Nanobody substitutions at the surface of a type III effector

A methionine on one of the target's helices marks this site, forming a hydrophobic patch with a phenylalanine and nearby leucines amid charged side chains. The target is a type III effector from Pseudomonadota, possibly a single domain of it, and the binder is a nanobody. All structures here are models, and every effect on binding is predicted from them rather than measured.

Target sequence: MSSSVETLLFALNLMPEVVAFEQVQAVIEEHYDYTPTRFTNGSGDDMVVNEAGTNEGSCKIFAFAKLHKLTDEQTLACFGHFFRDHVLSNPEGDDHANIRTFMRHSLADVHFDGDALKPKAG

Starting nanobody: QWQLVESGGGLVQAGGSLRLSCTASGFTISNKYVGWYRQTAGNEREWVAFIGSSGGTLYADSVKGRFTISRDNAKNTVYLQMNSLKPEDTAVYYCAAPTRRRPGSFHWGQGTPVTVSS

Numbering runs sequentially along each chain and follows no antibody scheme. Substitutions are always in the nanobody, and each candidate is made from, and compared with, the best design so far. The starting interface uses the three CDR loops along with framework residues Y37, W47 and W108, which together cover target L88, P91 and E92.

Candidate 1. S54H replaces a CDR2 serine that rests against target E73 and hydrogen-bonds to it through the serine's backbone. Computed binding is essentially unchanged. The histidine only grazes target D72, H105 and S106. Nanobody F50 leaves target F83, while nanobody K64 gains a salt bridge to target E17, so losses and gains may cancel.

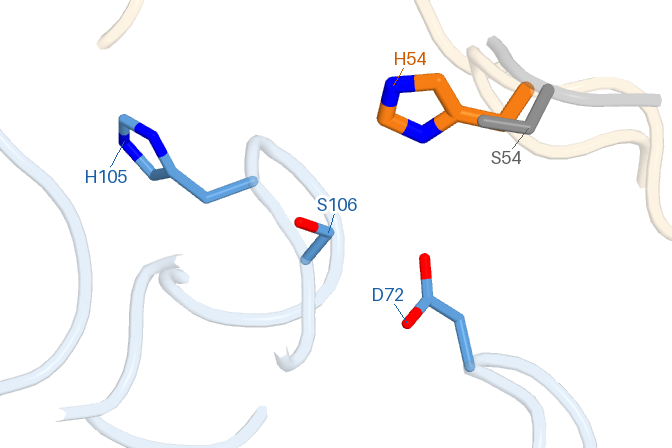
S54H near target D72, H105 and S106, with the old binder laid onto the new pose, the old side chain in gray, the new one in orange and target residues in blue. Throughout, dashed lines are the polar contacts of just the one model drawn; some don't hold up in repeat predictions, and the text doesn't count them.

Candidate 2. G52D+L58I+R100I+P103T alters CDR2 and CDR3. L58 lies against target F83 and R84, and R100 hydrogen-bonds to the backbone of target R104. G52 just reaches target E73, as P103 does target D46 and R104. The candidate ranks worse and has no reliable modelled pose. An aspartate beside target E73 could be repelled, but its effect cannot be separated from the others.

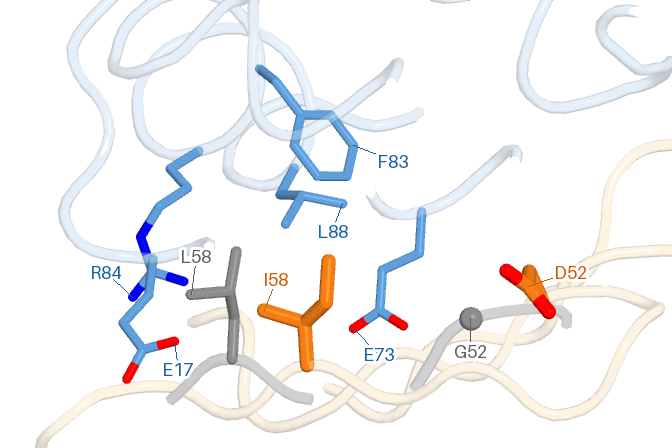
L58I and G52D with target E17, E73, F83, R84 and L88.

Candidate 3. In F50P+S53Y+L58I+G104L, the outgoing F50 covers target F83, L88 and M103, and the S53 backbone bonds to target E73. L58 meets target F83 and R84, while G104 skims target P91, E92 and R104. Computed binding goes down sharply, and the placement becomes uncertain. Losing the ring over the hydrophobic patch is one plausible cause, and proline may also distort the nanobody's backbone.

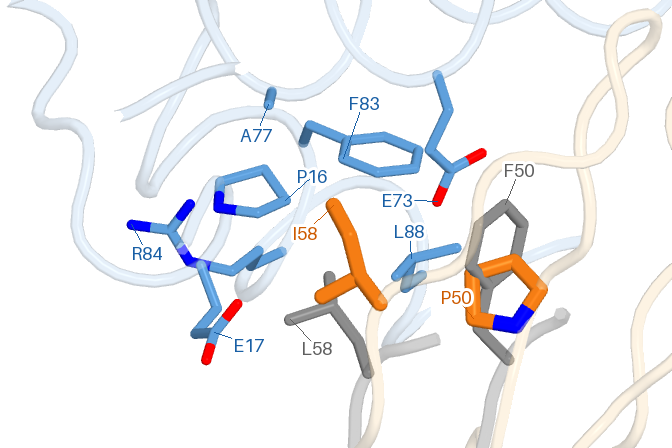
L58I and F50P among target E17, E73, F83, R84 and L88.

Candidate 4. F106K exchanges the CDR3 phenylalanine lying on target P91 and E92 for lysine. This is predicted to diminish binding greatly, and no dependable pose emerges. Aromatic rings pack well against proline, and a possible charge pair with target E92 apparently cannot replace that fit.

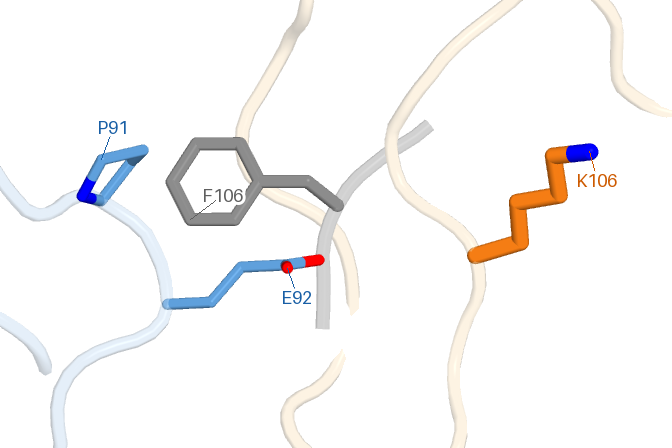
F106K beside target P91 and E92, with the variant laid onto the earlier pose.

Candidate 5. F106R puts arginine in place of the same ring on target P91 and E92. It underperforms in silico, and its contacts cannot be assigned with confidence. Arginine's flat end group may mimic a ring better than lysine does, but both results suggest that this spot prefers a nonpolar face to a positive charge.

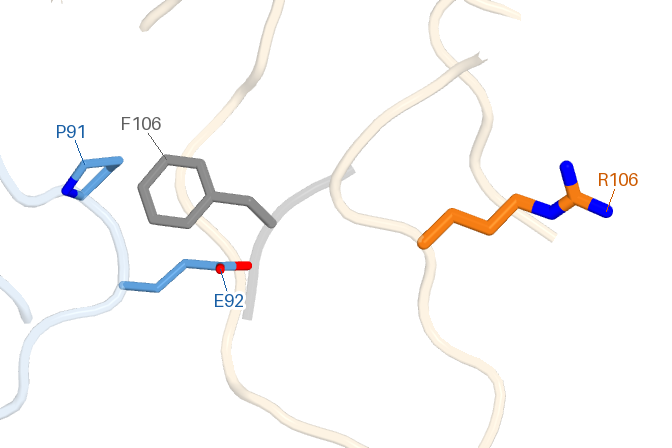
F106R beside target P91 and E92, with the variant laid onto the earlier pose.

Candidate 6. F50I+F106N changes the ring on target F83, L88 and M103 together with the ring on target P91 and E92. The pair ranks far worse. The model offers no trustworthy pose. Lost aromatic packing is a likely explanation, although the share of each position is unknown.

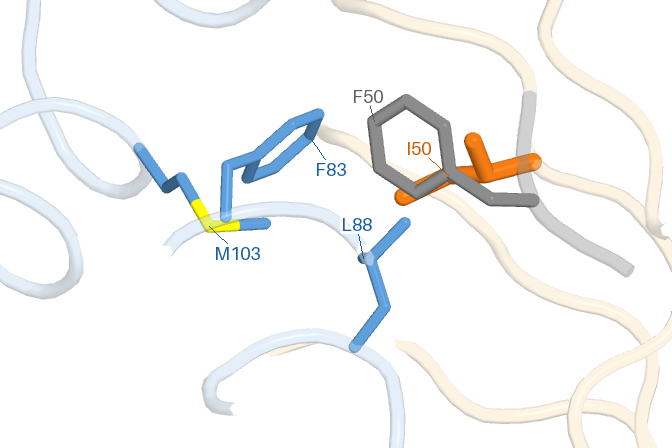
F50I with target F83, L88 and M103.

Candidate 7. G52H+S54R+P98Y+R100S replaces G52 and S54, which meet target E73 lightly and closely, respectively. It also replaces P98, which brushes target R104, and R100, which bonds to that residue's backbone. Computed binding stays about level. H52 hydrogen-bonds to target D72, R54 forms a salt bridge with it, and Y98 lies on target M103 and R104. S100 hardly reaches target R104. The new interactions may merely repay the hydrogen bonds given up.

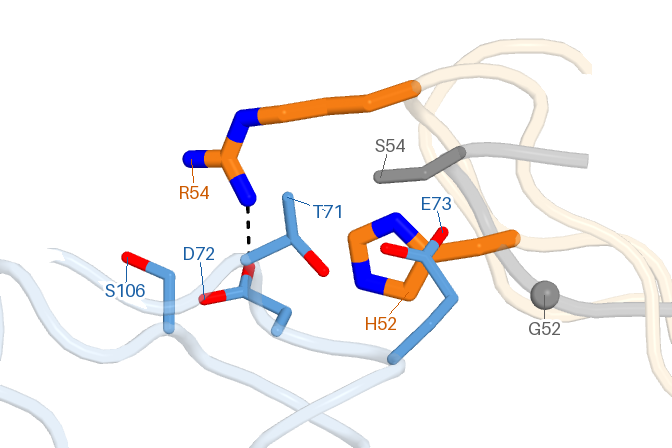
S54R and G52H near target T71, D72, E73 and S106.

Candidate 8. G52I adds a branched side chain where glycine has only faint contact with target E73. The ranking hardly moves, so the starting nanobody remains the best design so far. In a shifted pose, I52 settles against target D72 and L76. That gain is perhaps offset as nanobody F50 leaves target F83 and nanobody S54 loses its backbone bond to target E73.

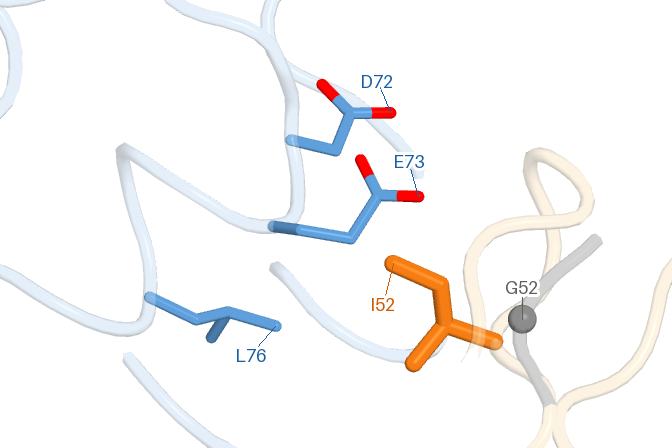
G52I with target D72, E73 and L76, the old binder overlaid on the new pose.

Candidate 9. F50Y adds a hydroxyl to the ring covering target F83, L88 and M103. Computed binding goes up, and F50Y is carried forward. The pose shifts, placing Y50 against target E73, L76 and M103. Nanobody K64 pairs with target E17, although nanobody D61 brings a like charge close to it, and hydrogen bonds to target E73 and E92 are lost. Tyrosine may suit the border between nonpolar and acidic surface, but these mixed changes do not fully explain the gain.

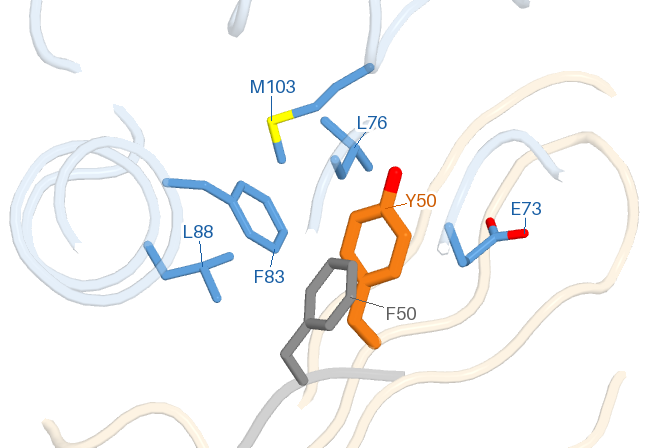
F50Y with target E73, L76, F83, L88 and M103.

Candidate 10. Y33L+S53Y changes the CDR1 tyrosine, now resting on target M103 and R104, and a serine at the fringe of target H105. The candidate underperforms badly in silico and cannot be placed reliably. Leucine may cover too little of the methionine's surroundings, or tyrosine may crowd position 53. S53Y is also present in candidate 3, but neither case isolates it.

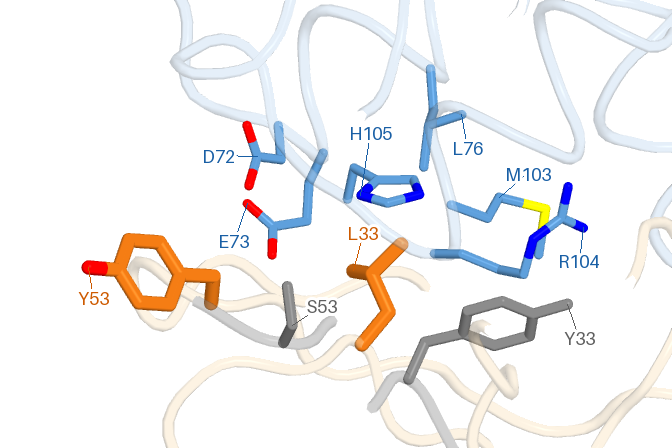
Y33L and S53Y with target D72, E73, L76, M103, R104 and H105.

Candidate 11. S53K+S54H+G56T+P98I acts on mostly lightly engaged positions. S54 hydrogen-bonds to target D72, S53 grazes target H105, G56 grazes target E73, and P98 has no consistent partner. The set is predicted to boost binding, and all four substitutions are kept. In a shifted pose, the backbones of K53, H54 and T56 bond to target E73, as does the threonine hydroxyl. K53 forms a salt bridge with target D72, I98 lies on target M103 and R104, and nanobody Y50 moves onto target F83 and L88. CDR2 appears to cradle the glutamate while isoleucine adds hydrophobic contact. S54H alone is neutral in the starting nanobody, and no single substitution can be credited here.

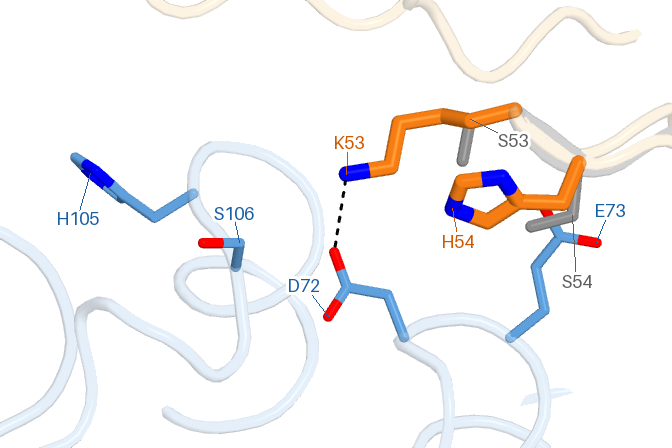
S53K and S54H near target D72, E73, H105 and S106, the old binder overlaid on the new pose.

Candidate 12. T99E+P103G changes CDR3 residues with marginal contacts, T99 to target R104 and P103 to target D46 and R104. It ranks better and becomes the best design so far. E99 leans on target M103, with no salt bridge seen, and G103 has no lasting contact. As the pose shifts, nanobody I98 reaches target P91 and nanobody R100 bonds to the backbone of target E92, while the salt bridge from nanobody K53 to target D72 is lost. Exchanging proline for glycine may let the loop settle more favorably, though either substitution could be responsible.

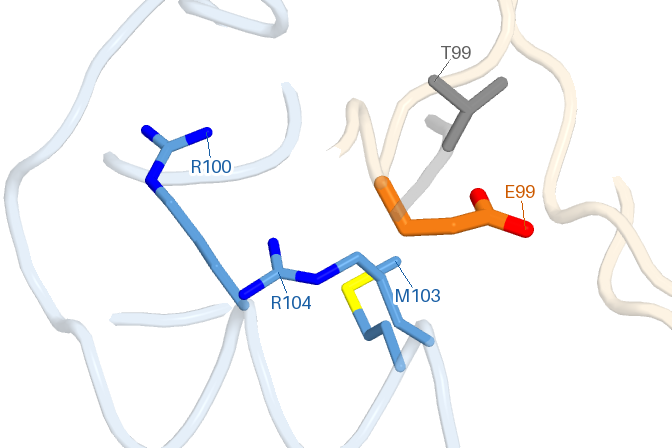
T99E near the target's R100, M103 and R104, the old binder overlaid on the new pose.

Candidate 13. I98A+E99R+R100F+R101Y rewrites a stretch of CDR3. I98 sits against target L88, P91 and M103, and E99 against target M103. R100 hydrogen-bonds to target E92, G93 and R104, while R101 only brushes target R104. Computed binding goes down steeply. A98 has no stable partner, and the other new residues merely skim target R104, with F100 and Y101 also grazing target D46. The loop has probably lost both its hydrophobic and its polar anchoring.

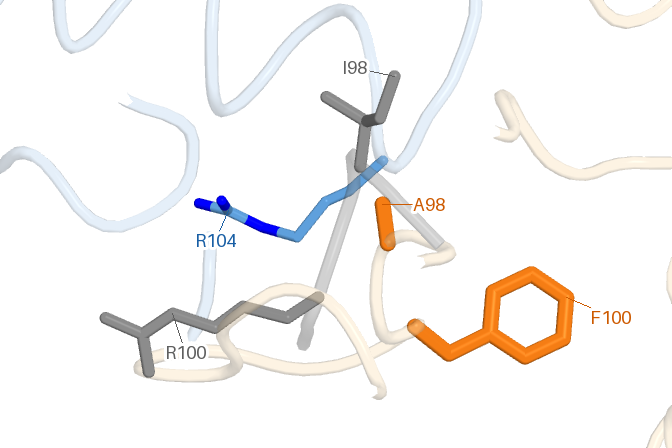
R100F and I98A near target R104, the old binder overlaid on the new pose.

Candidate 14. L58W+F106Y enlarges the leucine on target E17 and R84 and the phenylalanine on target P91 and E92. The result ranks worse. W58 keeps the leucine's partners and adds target E73, F83 and L88, but Y106 retains only target P91. Nanobody I98 loses target P91, and nanobody R100 loses its bond to target E92. A looser hold on this target loop may outweigh the tryptophan's broader contact.

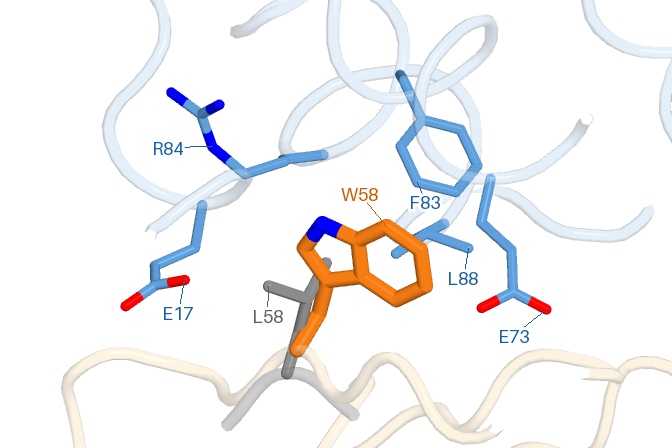
L58W with target E17, E73, F83, R84 and L88.

Candidate 15. Y33F+Y50R replaces the tyrosine on target E73, L76 and M103 and the tyrosine on target F83 and L88. It is predicted to diminish binding substantially. Both new side chains keep those neighbors, so their contacts alone do not explain the drop. The pose shifts, however, separating nanobody I98 from target P91 and breaking bonds from nanobody R100 to target E92 and R104. Arginine's charge is plausibly costly on a hydrophobic patch, though the missing hydroxyl at position 33 may also matter.

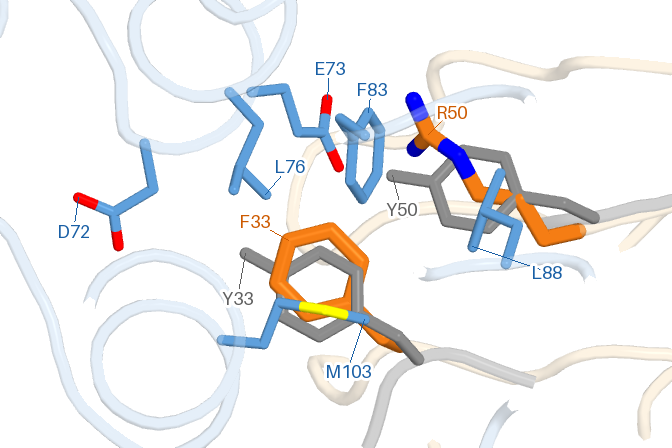
Y33F and Y50R with target D72, E73, L76, F83, L88 and M103.

Candidate 16. Y33N+G55N+T56Y+L58Q affects Y33 on target E73, L76 and M103, and L58 on target E17 and R84. T56 hydrogen-bonds to target E73, which G55 scarcely reaches. This candidate underperforms in silico. N33 contacts target M103 and bonds to its backbone, but N55 and Q58 make little or no contact. Y56 lies against target E73 without hydrogen bonding, and nanobody K53 loses its backbone bond there too. A disrupted glutamate cradle and thinner packing probably both contribute.

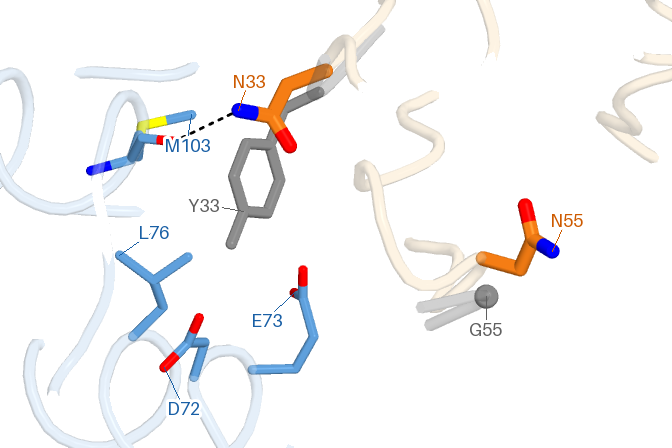
Y33N and G55N with target D72, E73, L76 and M103.

The best design overall is candidate 12, which carries F50Y+S53K+S54H+G56T+P98I+T99E+P103G. It ranks far better than the starting nanobody, and its interface is predicted with confidence.

Final nanobody: QWQLVESGGGLVQAGGSLRLSCTASGFTISNKYVGWYRQTAGNEREWVAYIGKHGTTLYADSVKGRFTISRDNAKNTVYLQMNSLKPEDTAVYYCAAIERRRGGSFHWGQGTPVTVSS

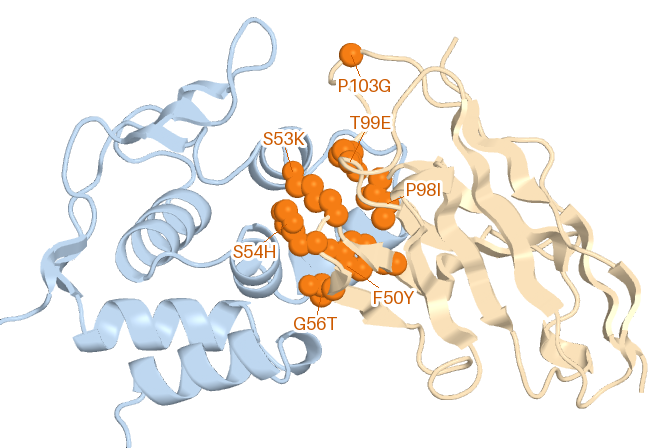
The whole final complex, with the target in pale blue, the nanobody in pale orange and side chains that differ from the start as orange spheres.

The predictions favor a binder that covers target L76, F83, L88 and M103 with aromatic and aliphatic side chains: tyrosines at nanobody positions 33 and 50, isoleucine at 98 and framework W47, with L58 alongside on target E17 and R84. Of the retained substitutions, only F50Y shows its benefit in isolation. Around target E73, they favor a CDR2 that offers backbone hydrogen bonds from positions 53, 54 and 56, plus a small hydroxyl side chain at 56. At target P91 and E92, they favor phenylalanine at 106, supported by framework Y37 and W108, with nanobody R100 bonding to the target loop's backbone.

They disfavor positive charge at nanobody position 106 and, on the evidence of combined substitutions, losing the ring at 50, replacing Y33, or stripping CDR3 of I98 and R100. Added contact alone is a poor guide: salt bridges to target D72 and a bulky tryptophan at nanobody position 58 both appear in candidates whose computed binding goes down.